The target was a pyridoxamine 5'-phosphate oxidase family protein from Aeromicrobium.

Target sequence: MSQTGPTVLDHDEALALLGAGVVGRIAFVDHDGTLQLVPVNYRELDGDVFWLTAAGGILARSADADQVAFQVDHHDDTFQSGWSILLRGRAEVVHDEGLAATLADRGLRPWAPGERTTLVRLRAAAMTGRRVRLAPA

Starting nanobody, numbered sequentially along the chain: QVQLAETGGGLVQPGGARTLSCAASESISNLILMGWYRQAPGKPRELVAEIFPSGSARYGDSLKGRFTISRDNAANTVNLQMNNLAPEDTALYYCNAERIRRNRLSHYWGQGTQVTVSS

Predicted structure:
């Protein structure tokens, strides 16, 4: 057994790692009871996670769910280290044009020019983070 | 490509102190984690200390509070203050940096600087 157990991150450590990623996954129970797990392009701002969605699509329905989970991680097999961040909270549609512009400047833009999209925010109620590092050989 | 350069190694007497410094080829504000590892001959490489951009720091268990890591954004360095050195601290000390870009984690290592504690 060559792997050191995970280290629990404090809030600022977890936030820094969350802010460094651009792709994660969201999970929620859909209106028909289906457990959804969907990859998203995201950006972090002030501890909240944002993504774009087409109106009426799976990701838009996340705003109707009682709880949404979001996860992002990365591992480097060469150095056998990694990290993971898990958020839980509620999603909501954002109508603030200034906030949407800020996120666009950070790279959160529609894939096609002129595509009509809705901005969704996950208001994080809980965040946990873990750092994994293998024991030195 | 991030390049790291360690300085500050050398010979030191038991009970002595030494500061290691690691200079980076790009702004350390853009690196998600920097730290120091060490490796004695015949032993595995072990974590000495690591520091986040926020200033939050973690230390290896074997150091007993004798070492302090710090970052100096203006000098673009990460420093390791080592106090009360003992022969078991003799090792090659490596600077390490981690960078995340587009969900890719990359590690960068310096060449190492030798610290030798003579008895």
């Amino acid at each position: 057994m060559s792997q050191t157990g995970p280290t629990v991150l404090d809030h600022d450590e977890a936030l820094a790692l969350l802010g460094a990623g651009v792709v994660g996954r969201i999970a929620f129970v859909d209106h028909d009871g289906t457990l959804q797990l969907v990859p998203v392009n995201y950006r972090e701002l002030d501890g909240d996670v944002f993504w774009l969605t087409a109106a009426g699509g799976i990701l838009a329905r996340s705003a109707d769910a009682d709880q949404v989970a979001f996860q992002v991680d990365h591992h480097d097999d060469t150095f056998q280290s990694g990290w993971s961040i898990l958020l839980r909270g509620r999603a909501e549609v954002v109508h603030d044009e200034g906030l949407a512009a800020t996120l666009a400047d950070r790279g959160l833009r529609p894939w096609a020019p002129g595509e009509r999209t809705t901005l969704v925010r996950l208001r994080a109620a809980a965040m946990t983070g873990r750092r994994v590092r293998l024991a030195p050989a | 490509q991030v390049q790291l350069a360690e300085t500050g190694g050398g010979l030191v007497q038991p009970g002595g102190a030494r500061t290691l410094s690691c200079a980076a080829s790009e702004s350390i504000s853009n690196l998600i984690l920097m730290g120091w590892y060490r490796q004695a001959p015949g032993k595995p490489r072990e974590l000495v200390a690591e520091i986040f951009p926020s200033g939050s720091a973690r230390y290896g268990d074997s150091l007993k509070g004798r070492f302090t890591i710090s970052r100096d954004n203006a000098a673009n360095t990460v420093n390791l203050q080592m106090n009360n050195l003992a022969p078991e601290d003799t090792a090659l000390y490596y600077c390490n940096a981690e960078r995340i870009r587009r969900n890719r984690l990359s590690h960068y290592w310096g060449q190492g600087t030798q610290v030798t504690v003579s008895s």

All structures and binding outcomes here were computed, with no experimental measurements behind them.

The first step made the binder edits L33Y in CDR1 and R58Y in CDR2. L33 had grazed target R131, while R58 had rested on target T7, hydrogen-bonded to the V8 backbone and formed a salt bridge with E13. In silico, affinity declined relative to the start, which remained the working design. The variant had no reliable pose. Losing the charge pair with E13 may have hurt, though the two edits could not be separated.

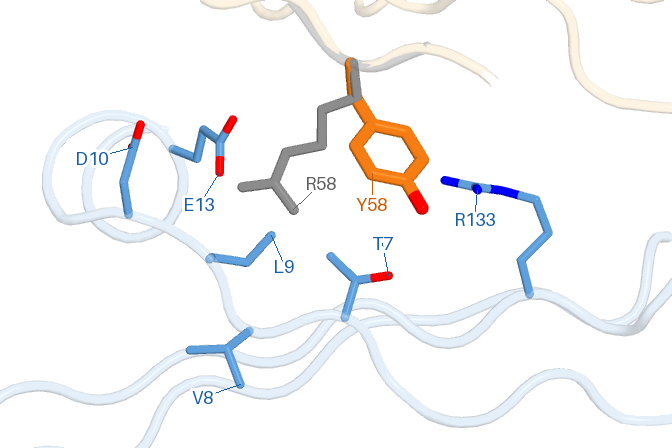
R58Y overlaid on the earlier pose near target T7, V8 and E13, with the old side chain gray, the new one orange and target residues blue. The close-ups each come from a single predicted structure, whose polar contacts are dashed; the discussion ignores those that don't recur across predictions.

The next step combined S56Q, R58Q and E98A. Binder S56 and R58 had both engaged target E13, and E98 in CDR3 had paired with target R131. The working design was predicted to be the better binder and was kept. The variant could not be placed with confidence, plausibly because neutral side chains had replaced two salt-bridge partners.

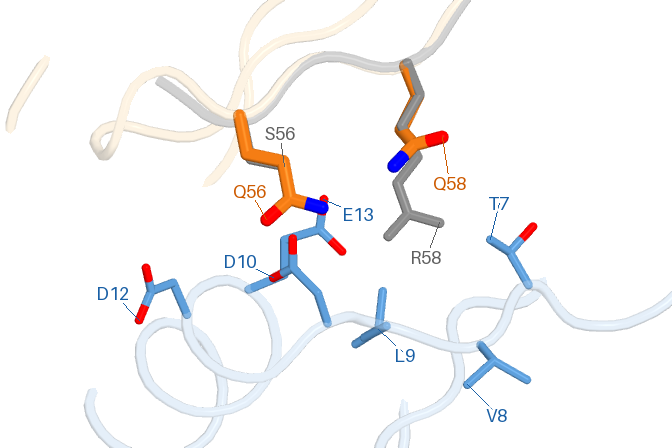
R58Q and S56Q overlaid on the earlier pose, beside target V8, D12 and E13.

H107S then changed a CDR3 histidine that had lain against target loop residues D76 and F79 and hydrogen-bonded to S81. After this edit, the binder showed a gain in predicted affinity, and H107S entered the working design. The serine kept the F79 contact and hydrogen-bonded to D76 through both backbone and side chain, suggesting that a small hydroxyl group suited this acidic loop. Elsewhere, binder E50 gained a salt bridge with target R131, binder F52 reached target L9, and binder I32 shifted from target A16 and L17 to A20. Binder Y37 lost its hydrogen bond to target R133.

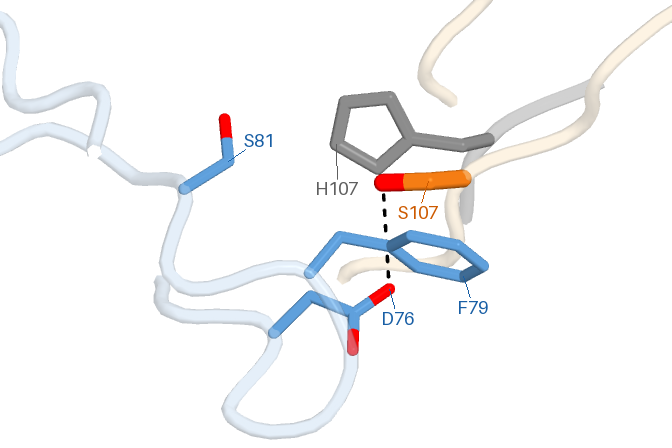
H107S with target D76, F79 and S81.

N103K altered a CDR3 asparagine that sat against target V22 and V23. Given this edit, the binder was expected to bind far worse, so N103 stayed. No dependable pose emerged. A long, charged lysine was probably hard to accommodate beside two nonpolar valines.

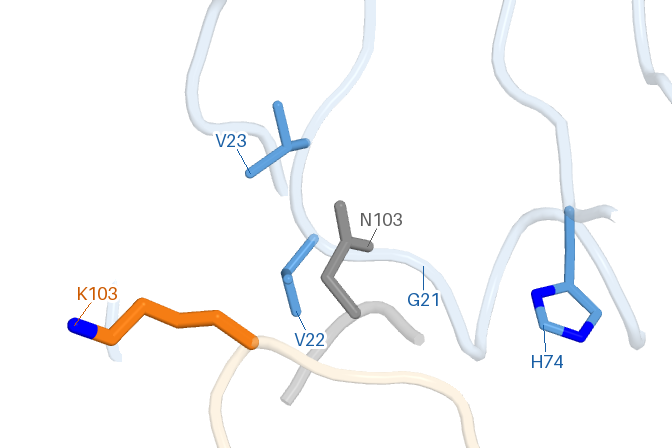
N103K with target G21, V22, V23 and H74.

L33Y and E98Y came together next. Binder L33 now touched target W83, and binder E98 held target S81 by a hydrogen bond and R131 by a salt bridge. The computed verdict for binding was a large impairment, and neither edit was kept. With no trustworthy pose to inspect, the lost charge pair and crowding by two rings were both possible causes.

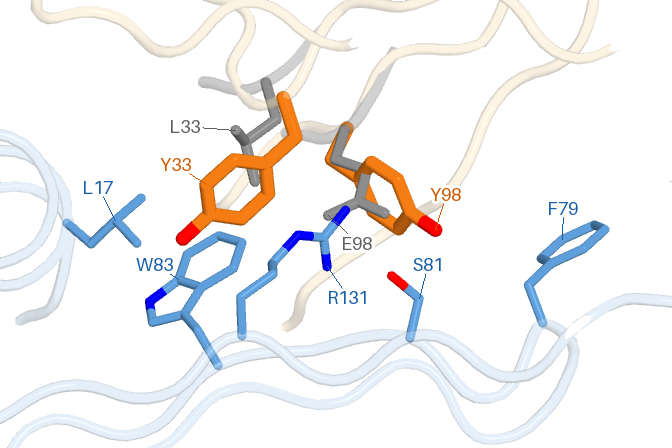
L33Y and E98Y overlaid on the earlier pose, near target S81, W83 and R131.

Another step paired E50Q with S106Y. Binder E50 had bridged target R131 and R133, whereas binder S106 had only brushed target D76. Predicted binding was sharply reduced, and the pair was dropped. The variant's placement was uncertain. Glutamine has nearly the shape of glutamate but lacks its charge, which suggested that the arginines needed an acid, although the new tyrosine might also have interfered.

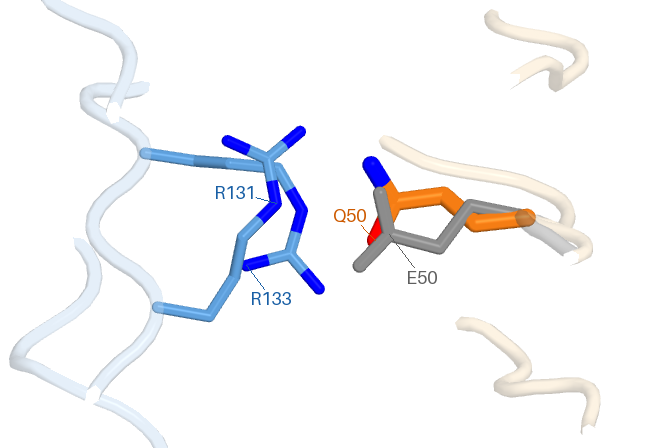
E50Q overlaid on the earlier pose, facing target R131 and R133.

I32Q and S107R followed. Binder I32 had contacted target A20 and W83, and binder S107 had engaged target D76 and F79. In silico, affinity fell far below that of the working design, which was retained. No convincing complex was found. Arginine can pair with aspartate, but here it may have been too long to replace the serine's close hydrogen bonds, while glutamine brought polarity to a nonpolar patch.

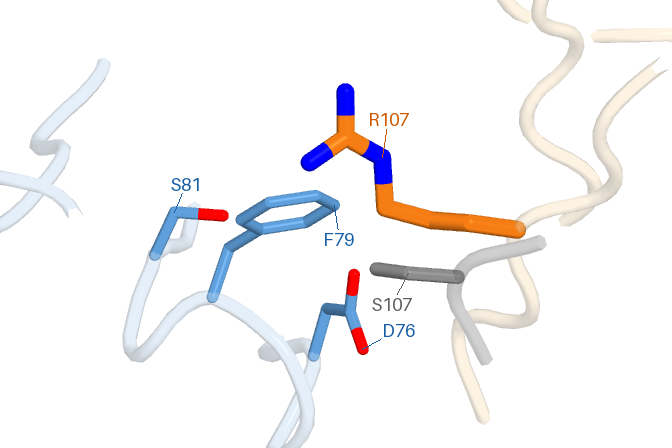
S107R with target D76, F79 and S81.

The next step made R58G, N103L and L105I. Binder R58 had engaged target T7, V8 and E13, N103 had met target V22 and V23, and L105 had lain across target H74, H75, D76 and W83. The working design was predicted to be much the better binder and stayed. The variant lacked a reliable pose. Removal of the arginine, loss of the amide or altered branching at 105 could each have contributed.

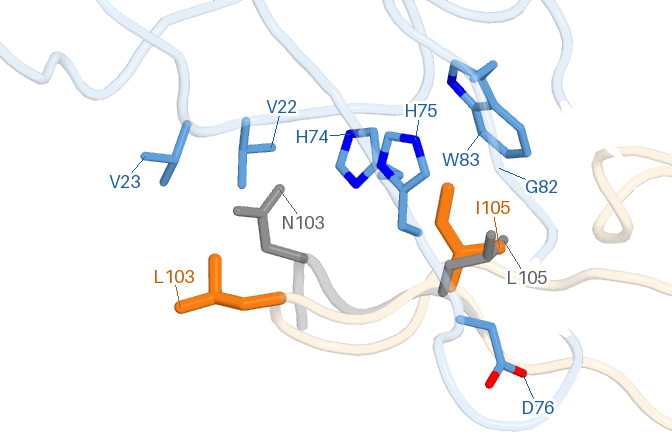
L105I and N103L overlaid on the earlier pose, near target V22, V23, H74 and W83.

F52Y and S56T made two conservative changes in CDR2. Binder F52 had rested on target L9, E13 and L17, and binder S56 had hydrogen-bonded to E13. With these edits, the binder was expected to bind better, and both were carried forward. Y52 lay on the target helix at E13, A16 and L17, while T56 only skimmed target D12 and E13. Binder P53, S54 and R58 lost their packing against target A16, D12 and T7, respectively, and R58 came near the like-charged target R133. These contacts did not explain the gain.

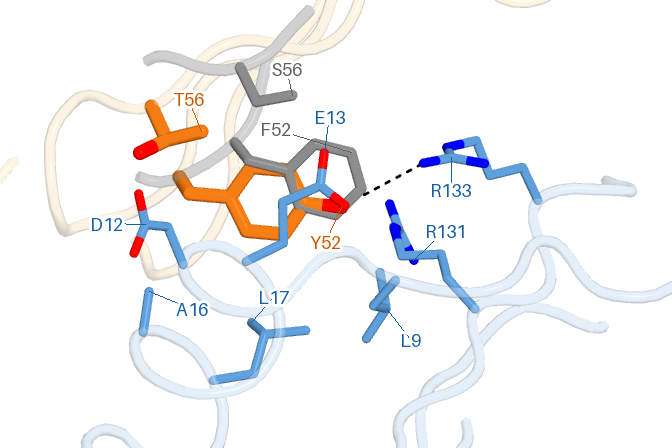
F52Y and S56T with target L9, D12, E13, A16 and L17.

Y52F alone then removed the hydroxyl from the ring lying on target E13, A16 and L17. The computed verdict for binding was essentially no change, so the working design kept Y52. The phenylalanine returned to target L9, E13 and L17. Either ring apparently served, which pointed to S56T as the likelier source of the preceding gain.

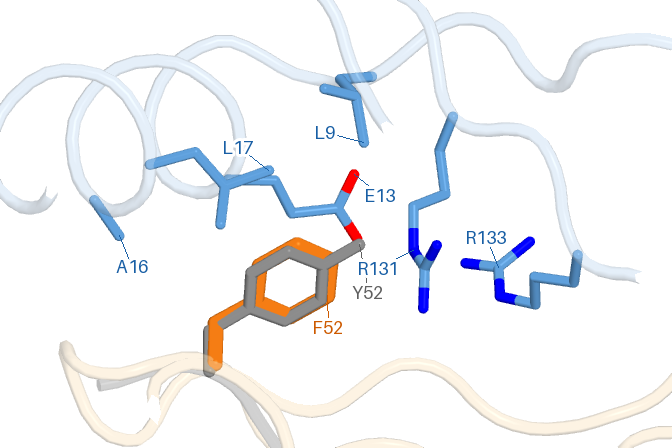
Y52F with target L9, E13, A16 and L17.

I32T, L105Y and S106H were tried together. Binder I32 had touched target A20, L105 had covered target H74 through D76, and S106 had made slight contact with D76. Predicted binding was greatly reduced, and all three were discarded. The new contacts could not be established. Threonine may have weakened a nonpolar contact, or tyrosine may have overfilled the leucine's place.

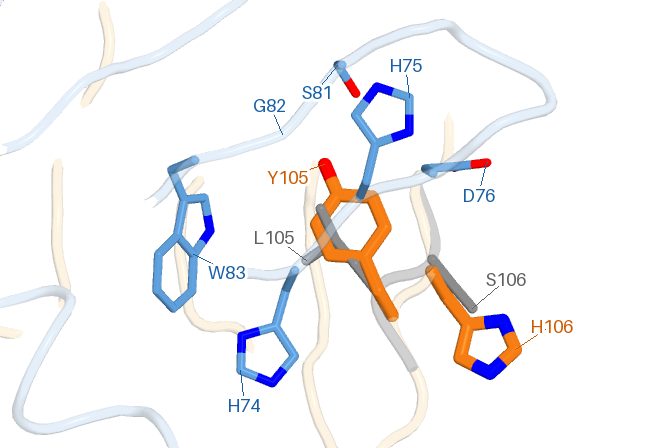
L105Y and S106H overlaid on the earlier pose, near target H74, H75, D76 and W83.

The following step introduced I32Y, L33Y and E50Y. Binder I32 and L33 had met target A20 and L17, respectively, and binder E50 had paired with target R131 and R133. In silico, affinity declined steeply, leaving the working design unchanged. No pose was credible. Three large rings probably crowded the interface, and tyrosine could not supply the glutamate's charge.

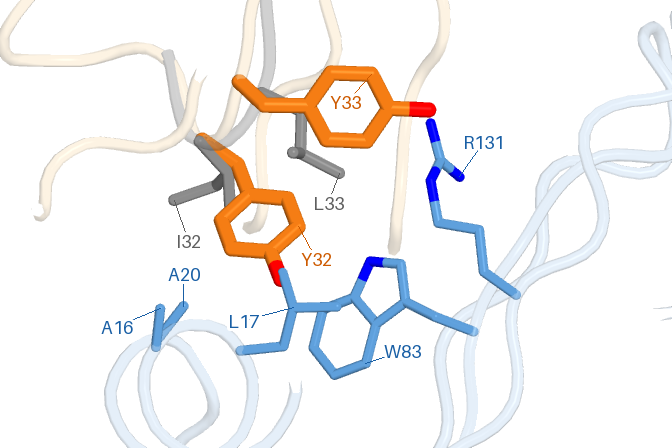
I32Y and L33Y overlaid on the earlier pose, near target L17, A20 and R131.

I100F and S107A both changed CDR3. Binder I100 had nestled among target A20, H74 and W83, while binder S107 had hydrogen-bonded to target D76 and S81. The working design was predicted to be by far the better binder and was retained. The variant had no well-defined placement. Alanine lacked the serine's hydroxyl and phenylalanine needed more room than isoleucine, so either edit might have been responsible.

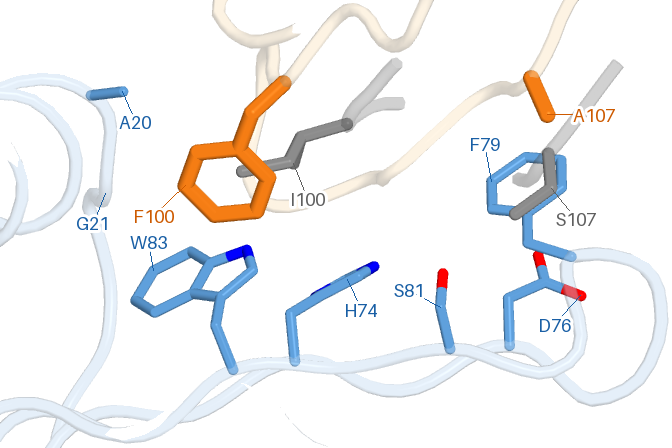
I100F and S107A with target A20, H74, D76, S81 and W83.

Y52F was then combined with S54G and S106H. Binder Y52 had lain on target E13, A16 and L17, S54 had grazed target D12 and A16, and S106 had brushed target D76. After these edits, the binder showed a gain in modelled affinity, and all three joined the working design. F52 again met target L9, E13 and L17, G54 made no lasting contact, and H106 still only brushed D76. Binder P53 regained target A16, and binder E98 hydrogen-bonded to target S81. Since Y52F alone had been neutral, the gain probably involved S54G, S106H or the combination. Glycine's flexibility may have helped CDR2 settle against the helix.

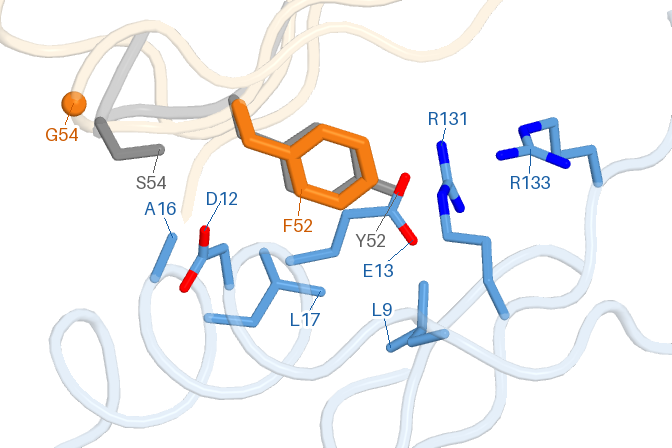
Y52F and S54G with target L9, D12, E13, A16 and L17.

Next came L33E, E50Y and R58L. Binder L33 had touched target L17, E50 had bridged target R131 and R133, and R58 had bound the target's V8 backbone, D10 and E13. Given these edits, the binder was expected to bind far worse, and none was adopted. No reliable complex was obtained. Losing both sets of salt bridges likely outweighed any relief of repulsion between binder R58 and target R133, and an acid beside target L17 may have added to the cost.

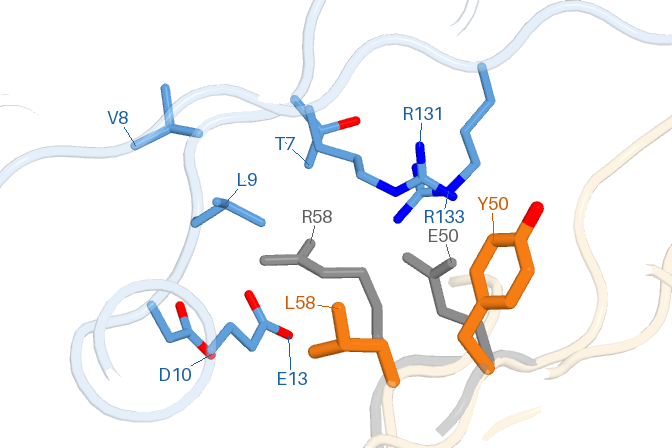
R58L and E50Y overlaid on the earlier pose, near target D10, E13, R131 and R133.

Another step joined F52I with I100R. Binder F52 had covered target L9, E13 and L17, and binder I100 had leaned on target H74 and W83. The computed verdict for binding was severe impairment, so the working design stood. The variant's pose was unresolved. Isoleucine may have covered less of the helix than a ring, and arginine may have forced a charge into a largely nonpolar contact.

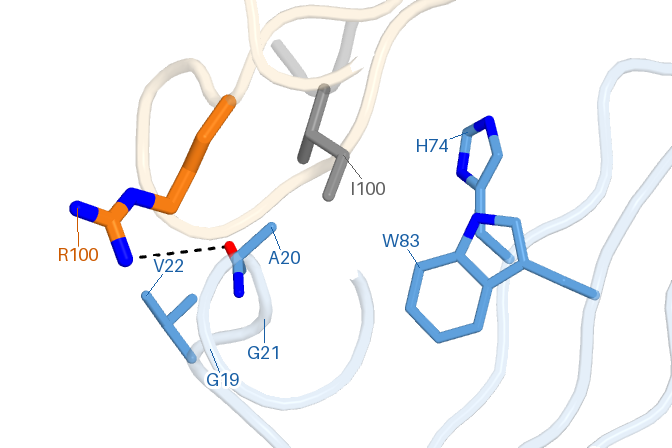
I100R with target A20, G21, H74 and W83.

The best design overall carried S54G, S56T, S106H and H107S. It was predicted to bind far better than the start, with moderate confidence in its modelled interface.

Final sequence: QVQLAETGGGLVQPGGARTLSCAASESISNLILMGWYRQAPGKPRELVAEIFPGGTARYGDSLKGRFTISRDNAANTVNLQMNNLAPEDTALYYCNAERIRRNRLHSYWGQGTQVTVSS

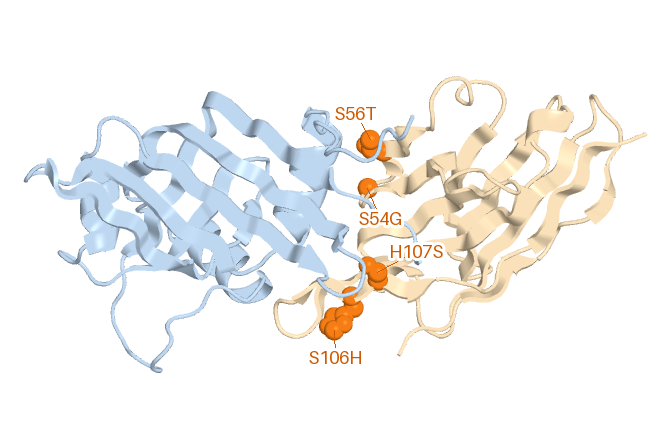
The final complex, with the target pale blue, the binder pale orange and side chains that differ from the start shown as orange spheres.

The predictions favored a binder that matched this target's charges: acids at binder 50 and 98 facing target R131, with E50 also reaching R133, and arginine at binder 58 facing target D10 and E13. Along the target helix, they accepted phenylalanine or tyrosine at binder 52 and favored keeping the aliphatic I32 and L33. In CDR3, they favored I100 and L105 around target H74, a compact, neutral asparagine at 103 beside target V23, and serine at 107 to hydrogen-bond with target D76 and S81. That serine was the clearest single improvement. Binder G54, T56 and H106 accompanied gains while making little direct contact.

The predictions disfavored lysine at binder 103, as well as combinations that removed salt bridges, replaced S107, or put bulky or polar groups at the aliphatic positions. Because most of those edits came in groups, they argued more firmly for preserving the overall pattern of charge and fit than for any one residue.